# Nanobody substitutions against a MurNAc-LAA domain-containing protein

The target was a MurNAc-LAA domain-containing protein from the Terrabacteria group.

Target sequence: MFLNNRDIKGIVVDAGHGGSDPGAISNGIYEKDLNLKAANYMYKRLQELGIPSVITRDTDQTLSREERLDIMNNSFGNGRDVIILSNHINSGGGEGQSVTK

Starting nanobody, numbered sequentially along the chain: QVQLVESGGGLVQAGGSLRLSCAASGSISNAIILGWYRQAPGKQRELVAVILFSSITLYADSVEGRSTISSDNAKNTVYLQLSSLKPEDTAVYYCNAELLSAGGEPEIYEYWGQGTQVTVSS

Folding the sequences together gives this model.
């Protein structure tokens, strides 16, 4: 049903930062926690919609750059038929979201 | 509390076009997901189109090539352009927004409009 453009193999949902890397911090709110909440929500919705997907982290954990790239590049391969959906929410109380392909 | 109000539905002949609008009472710039769904009588509600993280658009196979979802965050409005309409497109169309709260404890809230009827005559 989904991925009707270009026969997408799957979506990797990336929760930016995590664990010992809090990201931006403002008013006691850590970017890593906002990113995780958004990523878990997106992942749940993708699963409910039947879209092949994985998530880089589903808990507050530290991912090395190597671990994160391994998930991004090797979960569905690294071709143009894989979407990397990265979520980085700035700590200033507003929202910023990004998508990397 | 955000309210979503759909408009632009109606009766149209097969082969025609409609543009559906969904006006939000608050900001949609914080959307995790913006979407359009539809439900025909006796059927389950199905996804038509979705915008993920305000960037990636995905479409159901049944409307691929005949639909475009978009948003105008300055106007807090989500659109669905439908063309080459078929009788099978007859349904109530619902707008969906899933928004991350900006203040207090972070939380994602799911909002739905009340729907707009699209009827395509053969």
């Amino acid at each position: 049903m989904f991925l009707n453009n270009r026969d997408i193999k799957g979506i990797v949902v990336d929760a930016g930062h995590g664990g010992s890397d809090p990201g931006a911090i403002s008013n006691g709110i850590y970017e890593k926690d906002l990113n995780l909440k958004a990523a878990n929500y997106m992942y749940k919705r993708l699963q409910e919609l039947g879209i092949p997907s994985v998530i880089t982290r589903d808990t507050d954990q530290t991912l090395s750059r190597e671990e994160r790239l391994d998930i991004m590049n090797n979960s569905f391969g690294n071709g143009r038929d894989v979407i990397i959906l990265s979520n980085h929410i700035n700590s200033g109380g507003g929202e910023g979201q990004s998508v990397t392909k | 509390q955000v309210q979503l109000v759909e408009s632009g539905g109606g009766l149209v002949q097969a082969g025609g076009s409609l543009r559906l609008s969904c006006a939000a009472s608050g900001s949609i710039s914080n959307a995790i997901i913006l979407g359009w769904y539809r439900q025909a009588p006796g059927k389950q509600r199905e996804l038509v189109a979705v915008i993920l993280f305000s960037s990636i658009t995905l479409y159901a196979d049944s409307v691929e090539g005949r639909s475009t979802i978009s948003s105008d965050n300055a106007k807090n409005t989500v659109y669905l352009q439908l063309s080459s309409l078929k009788p099978e497109d007859t349904a109530v169309y619902y707008c969906n927004a899933e928004l991350l709260s900006a203040g207090g404890e972070p939380e994602i809230y799911e909002y739905w409009g009340q729907g707009t009827q699209v009827t395509v005559s053969s």

All structures and binding changes were computed, not measured, and reflect how a prediction model rated each variant's interface.

## 1. Ile32Leu + Glu98Pro

In the nanobody's CDR1, Ile32 grazed the target's helical Ala38, Tyr41 and Met42. In CDR3, Glu98 hydrogen-bonded to target Tyr41 and formed a salt bridge with Arg45.

The pair was predicted to strengthen binding and was carried forward. Leu32 settled against Ala38 and Tyr41, while Pro98 kept only nonpolar contact with Tyr41. Closer packing or a stiffer CDR3 may have outweighed the lost polar bonds.

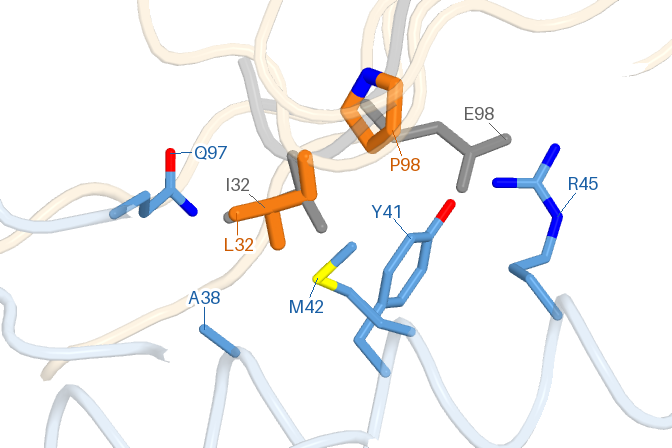
Ile32Leu + Glu98Pro near Ala38, Tyr41, Met42 and Arg45, with old side chains gray, new ones orange and target residues blue. The close-ups each come from a single predicted structure, whose polar contacts are dashed; the text goes by what most predictions agree on, which may be fewer bonds.

## 2. Asn96Glu + Leu100Asp

Both sites lay in CDR3, where Asn96 brushed target Arg45 and Leu100 rested on target Leu34, Lys37 and Ile89.

Predicted binding weakened. Glu96 and Asp100 formed salt bridges with Arg45 and Lys37, respectively, but these apparently did not repay the loss of leucine's hydrophobic packing.

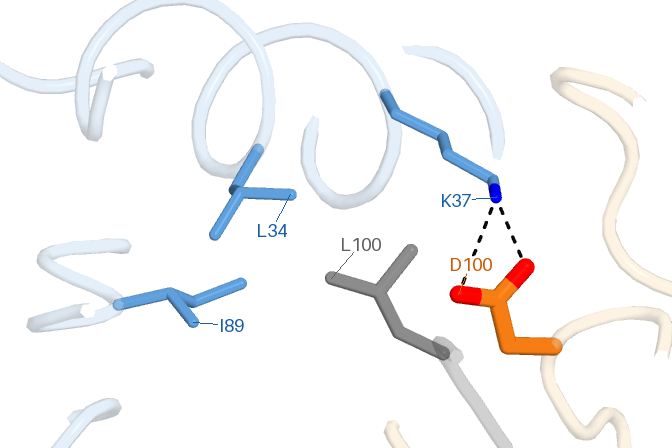
Leu100Asp beside target Leu34, Lys37 and Ile89.

## 3. Leu32Ile + Leu99Ile

Leu32 lay against target Ala38 and Tyr41, whereas CDR3 Leu99 had no consistent contact.

Predicted binding was essentially unchanged, and neither substitution was kept. Ile32 contacted target Ala38, Tyr41 and Met42, and Ile99 stayed off the interface. This near-reversion hinted that Pro98 had mattered more than Leu32 in trial 1.

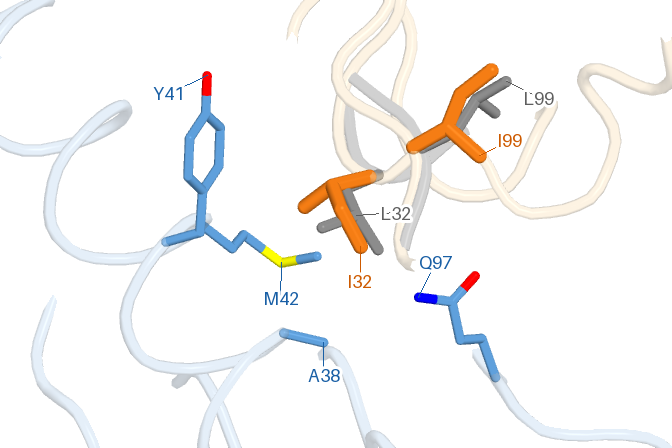
Leu32Ile + Leu99Ile, with target Ala38, Tyr41 and Met42.

## 4. Ser55Gly + Ile56Arg

In CDR2, Ser55 skimmed target Val99, and Ile56 leaned on the target's strand residues Ile83 and Val99.

The variant was predicted to bind about as well as the best design so far, which was retained. Gly55 made no lasting contact. Arg56 met target Ile8 and Ile83, its aliphatic stem perhaps standing in for isoleucine.

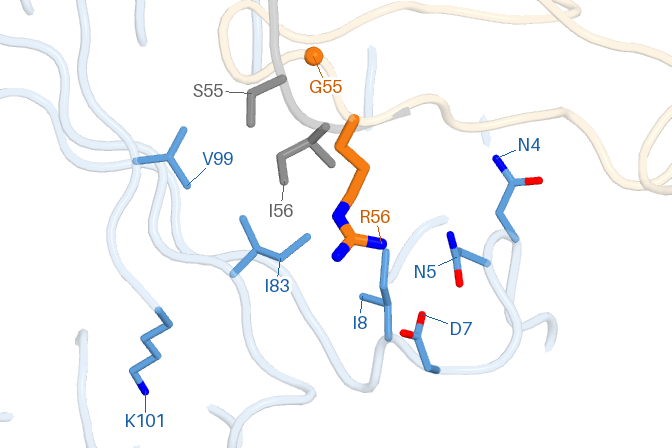
Ile56Arg + Ser55Gly near target Ile8, Ile83 and Val99.

## 5. Leu32Phe + Thr57Asn

Leu32 sat on the target helix at Ala38 and Tyr41, and CDR2 Thr57 lightly touched target Asn4 and Asn5.

These substitutions were predicted to weaken binding. Phe32 kept both helix contacts and reached target Gln97, while Asn57 remained peripheral. The nanobody's Leu58 and Ala102 lost target Ile51 and Leu34, respectively, so the larger ring may have disturbed the fit.

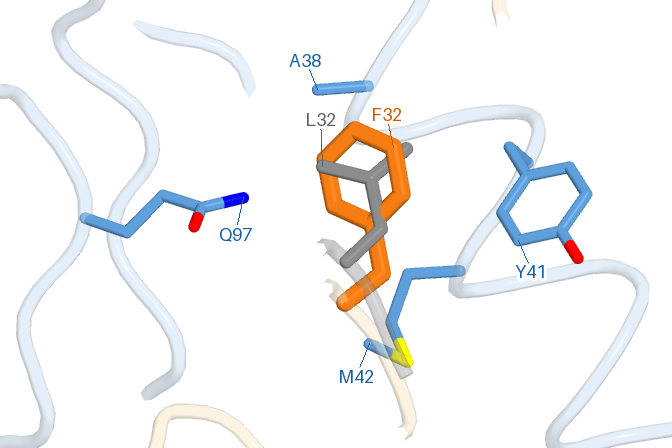
Leu32Phe among target Ala38, Tyr41, Met42 and Gln97.

## 6. Leu32Gly + Pro98Met

Leu32 and Pro98 both pressed on target Tyr41, with Leu32 also covering Ala38.

Replacing them was predicted to weaken binding sharply. Gly32 only grazed target Met42 and Gln97. Met98 contacted Tyr41 and Arg45, but the nanobody's Leu100 and Ala102 came away from target Leu34. Lost packing and greater loop flexibility were both plausible causes.

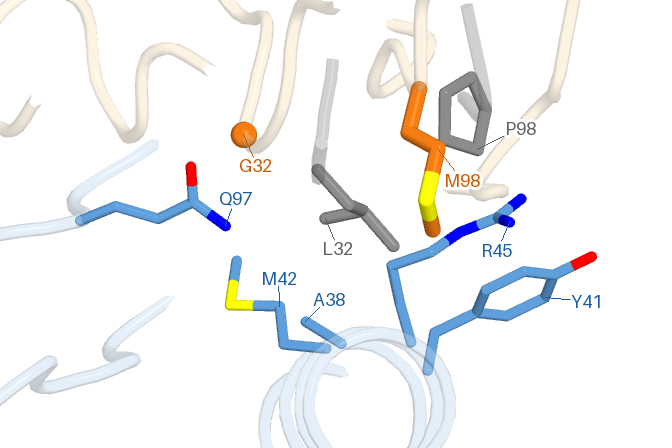
Leu32Gly + Pro98Met beside target Ala38, Tyr41, Met42 and Arg45.

## 7. Ile56Ser + Tyr59Phe

Ile56 contacted target Ile83 and Val99, while Tyr59, also in CDR2, made slight contact with target Leu3.

Predicted binding held level, and the pair was set aside. Ser56 lay against target Leu3 and Val99, and Phe59 made a backbone hydrogen bond with target Phe2. Added contacts at the target's N-terminus may have offset the smaller side chain at 56.

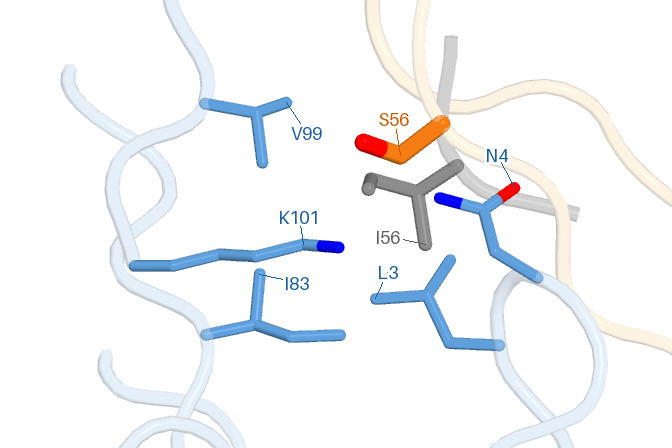
Ile56Ser near target Leu3, Ile83 and Val99.

## 8. Tyr59His + Leu100Gly

Tyr59 was at the margin near target Leu3, whereas Leu100 covered target Leu34, Lys37 and Ile89.

Binding was predicted to weaken greatly. The complex could not be modelled reliably, leaving the new contacts unknown. Removal of leucine's hydrophobic side chain was the likelier cause, although His59 could have contributed.

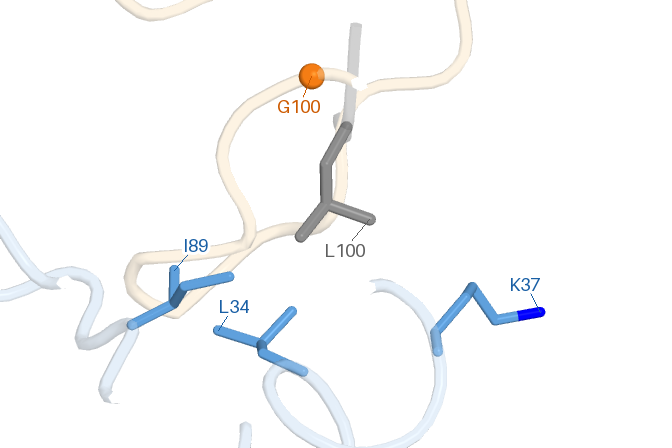
Leu100Gly overlaid on the earlier design's pose, with target Leu34, Lys37 and Ile89.

## 9. Leu32Phe + Phe53Ile

Leu32 touched target Ala38 and Tyr41. In CDR2, Phe53 spanned target Met42, Leu85, Gln97, Ser98 and Val99.

The combination was predicted to weaken binding. Ile53 retained only Leu85 and Val99, while Phe32 shifted to target Tyr41, Met42, Leu46 and Leu85. Phe32 had now appeared in both this trial and trial 5, suggesting a poor fit, though reduced coverage at 53 may also have counted.

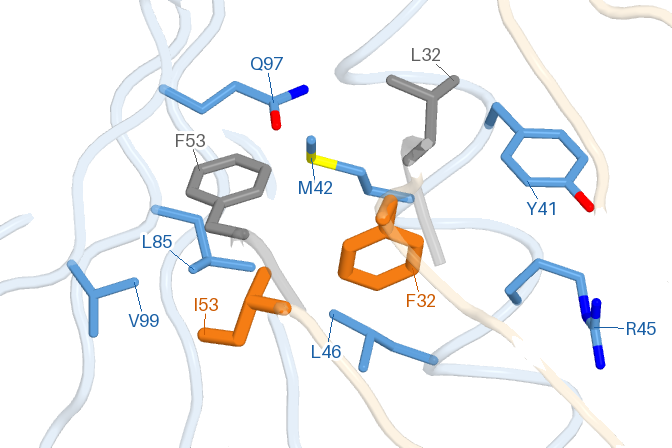
Phe53Ile + Leu32Phe among target Tyr41, Met42, Leu46, Leu85 and Val99.

## 10. Phe53Thr + Thr57Tyr

Phe53 bridged the target's helical Met42 and its strands, while Thr57 brushed target Asn4 and Asn5.

No appreciable change in binding was predicted, so the best design so far stood. Thr53 contacted only target Val99 and Thr100. Tyr57 and Tyr59 made backbone hydrogen bonds with target Asn4 and Phe2, respectively, possibly compensating for the missing ring.

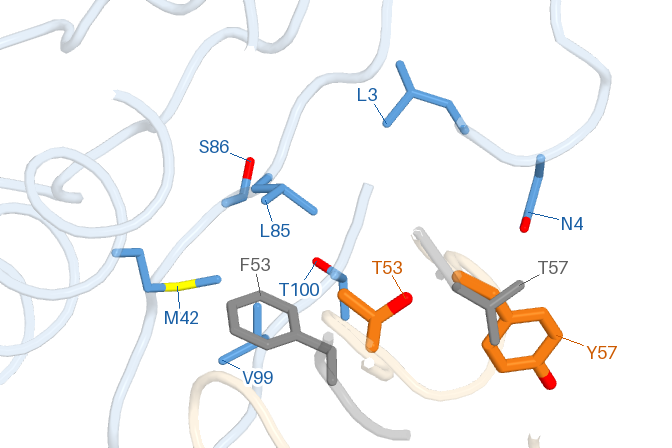
Phe53Thr + Thr57Tyr near target Asn4, Met42, Leu85, Val99 and Thr100.

## 11. Thr57Ser + Leu100Thr

Thr57 lay loosely beside target Asn4 and Asn5, and Leu100 sat on target Leu34, Lys37 and Ile89.

The pair was predicted to weaken binding severely. The nanobody shifted, and although Ser57 gained a backbone hydrogen bond to target Asn5, Thr100 held no stable contact and Leu32 left Ala38 and Tyr41. Threonine was probably too short and polar to anchor CDR3.

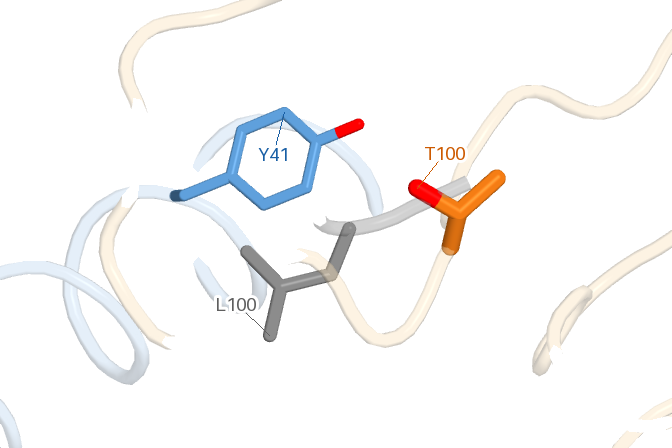
Leu100Thr near target Tyr41, with the old nanobody overlaid on the new pose.

## 12. Leu58Tyr + Glu110Arg

CDR2 Leu58 rested on target Ile51. CDR3 Glu110 lay against target Tyr41 and hydrogen-bonded to it.

Predicted binding fell steeply, and no dependable pose emerged. Glu110 had paired with target Arg45 in several models, so arginine here may have been repelled. Tyrosine might also have crowded the Ile51 site, and the two effects could not be separated.

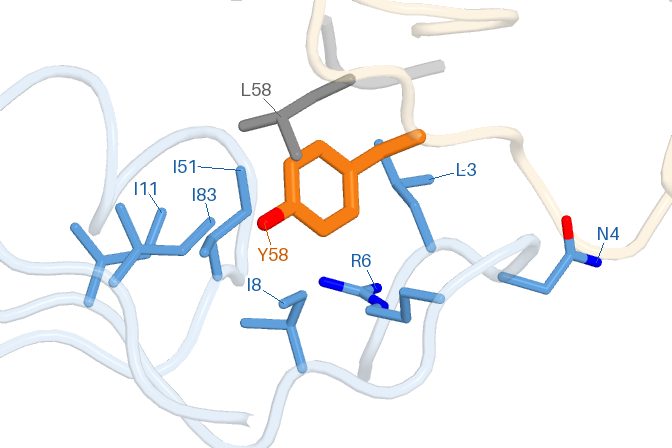
Leu58Tyr near target Ile11, Ile51 and Ile83.

## 13. Tyr59Leu + Pro106Phe

Tyr59 grazed target Leu3, and CDR3 Pro106 contacted target Leu34.

Weaker binding was predicted. Leu59 stayed marginal, while Phe106 reached target Ile29, Leu34 and Ser91 and made a backbone hydrogen bond to Lys37. However, the nanobody's Leu100 and Ala102 lost Leu34, suggesting that the ring displaced its neighbors or that the loop needed proline's rigidity.

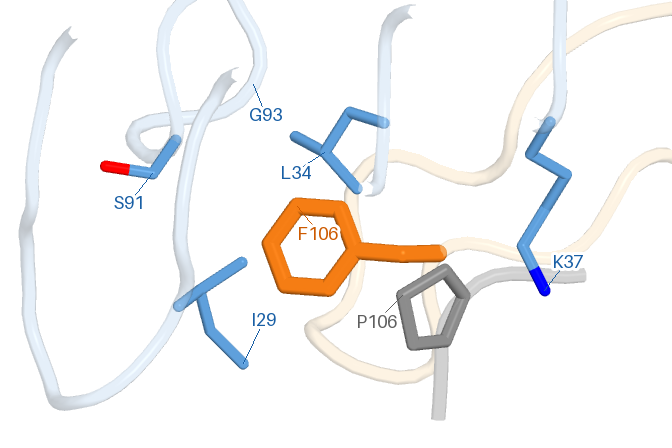
Pro106Phe beside target Ile29, Leu34, Lys37 and Ser91.

## 14. Ile56Tyr + Ile108Leu

Ile56 lay on target Ile83 and Val99, and CDR3 Ile108 on target Lys37 and Tyr41.

Together the substitutions were predicted to weaken binding. Tyr56 kept its partners and added target Ile8, but Leu108 lost Lys37, and Leu100 lost target Ile89. Because position 56 had accepted arginine and serine, altered branching at 108 was a reasonable suspect.

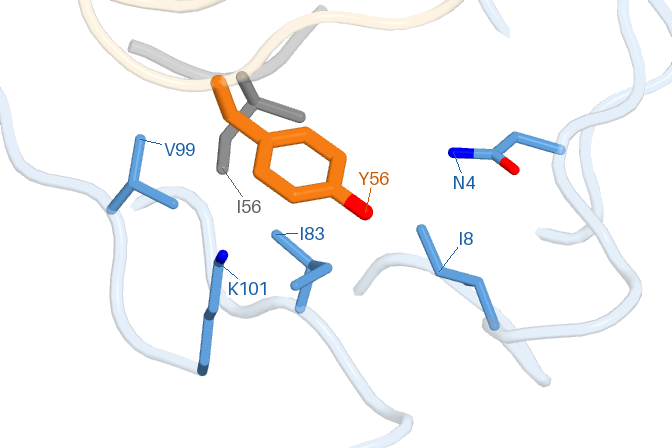
Ile56Tyr near target Ile8, Ile83 and Val99.

## 15. Ile33Leu + Ile56Val

CDR1 Ile33 contacted target Arg45, while Ile56 met target Ile83 and Val99.

This pair was predicted to strengthen binding and became the best design so far. Leu33 touched both Tyr41 and Arg45, and Val56 preserved isoleucine's partners. The nanobody's Leu47, Leu52 and Leu58 gained target Arg45, Met42 and Ile11, respectively, although Tyr37 lost its hydrogen bond to Arg45. Snugger nonpolar packing was the likely benefit, but neither substitution was tested alone.

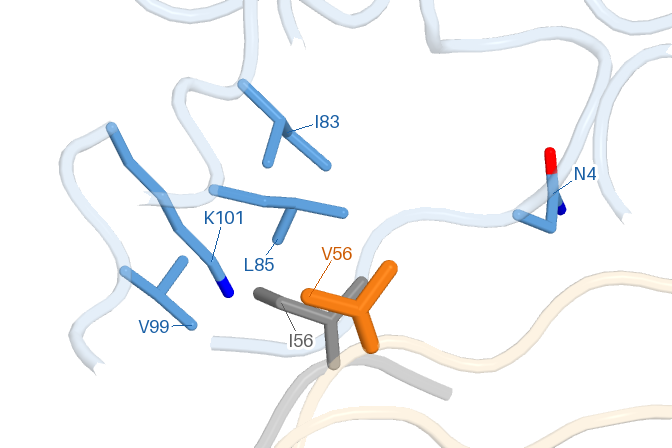
Ile56Val beside target Ile83, Leu85 and Val99.

## 16. Tyr59Ala + Pro98Ser

In the updated design, Tyr59 made a backbone hydrogen bond to target Asn5, and Pro98 rested on target Tyr41.

The substitutions were predicted to weaken binding. Ala59 only skimmed target Met1 and Phe2. Ser98 kept contact with Tyr41 and added a hydrogen bond, which apparently could not make up for losing proline's constraint or the Asn5 interaction.

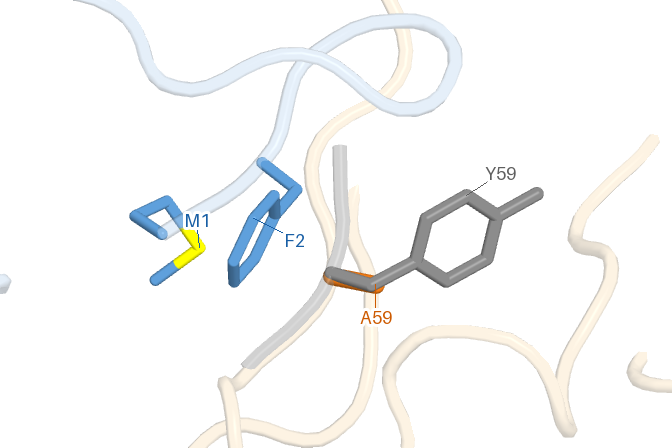
Tyr59Ala near target Met1 and Phe2, with the old nanobody overlaid on the new pose.

## Final design and target preferences

The best design overall came from trial 15 and carried Ile32Leu + Ile33Leu + Ile56Val + Glu98Pro. It was predicted to bind far more strongly than the starting nanobody, with moderate confidence in the modelled interface.

Final sequence: QVQLVESGGGLVQAGGSLRLSCAASGSISNALLLGWYRQAPGKQRELVAVILFSSVTLYADSVEGRSTISSDNAKNTVYLQLSSLKPEDTAVYYCNAPLLSAGGEPEIYEYWGQGTQVTVSS

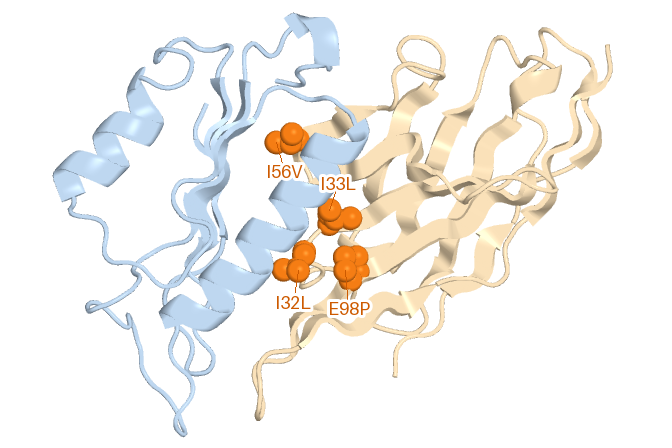
The final complex, with the target pale blue, the nanobody pale orange and side chains differing from the start as orange spheres.

Because substitutions came in pairs, preferences at single positions remained inferences. The predictions favored nonpolar coverage of the target's helical face from Leu34 to Leu49, centered on Tyr41. On the nanobody, this meant leucine or isoleucine at 32, leucine at 33, proline at 98 and isoleucine at 108, with Glu110 hydrogen-bonding to Tyr41. Leu100 and Pro106 covered target Leu34, and every variant replacing Leu100 was predicted to weaken binding.

In CDR2, Phe53, Val56 and Leu58 covered hydrophobic target residues including Leu85, Val99, Ile83 and Ile51. Position 56 was fairly tolerant, and threonine at 53 was accommodated alongside Tyr57.

The predictions disfavored small or polar residues at 100, glycine or phenylalanine at 32, replacement of either CDR3 proline, and tyrosine at 58 combined with arginine at 110. Overall, they favored closely fitting hydrophobic side chains over added bulk or salt bridges gained at the expense of packing.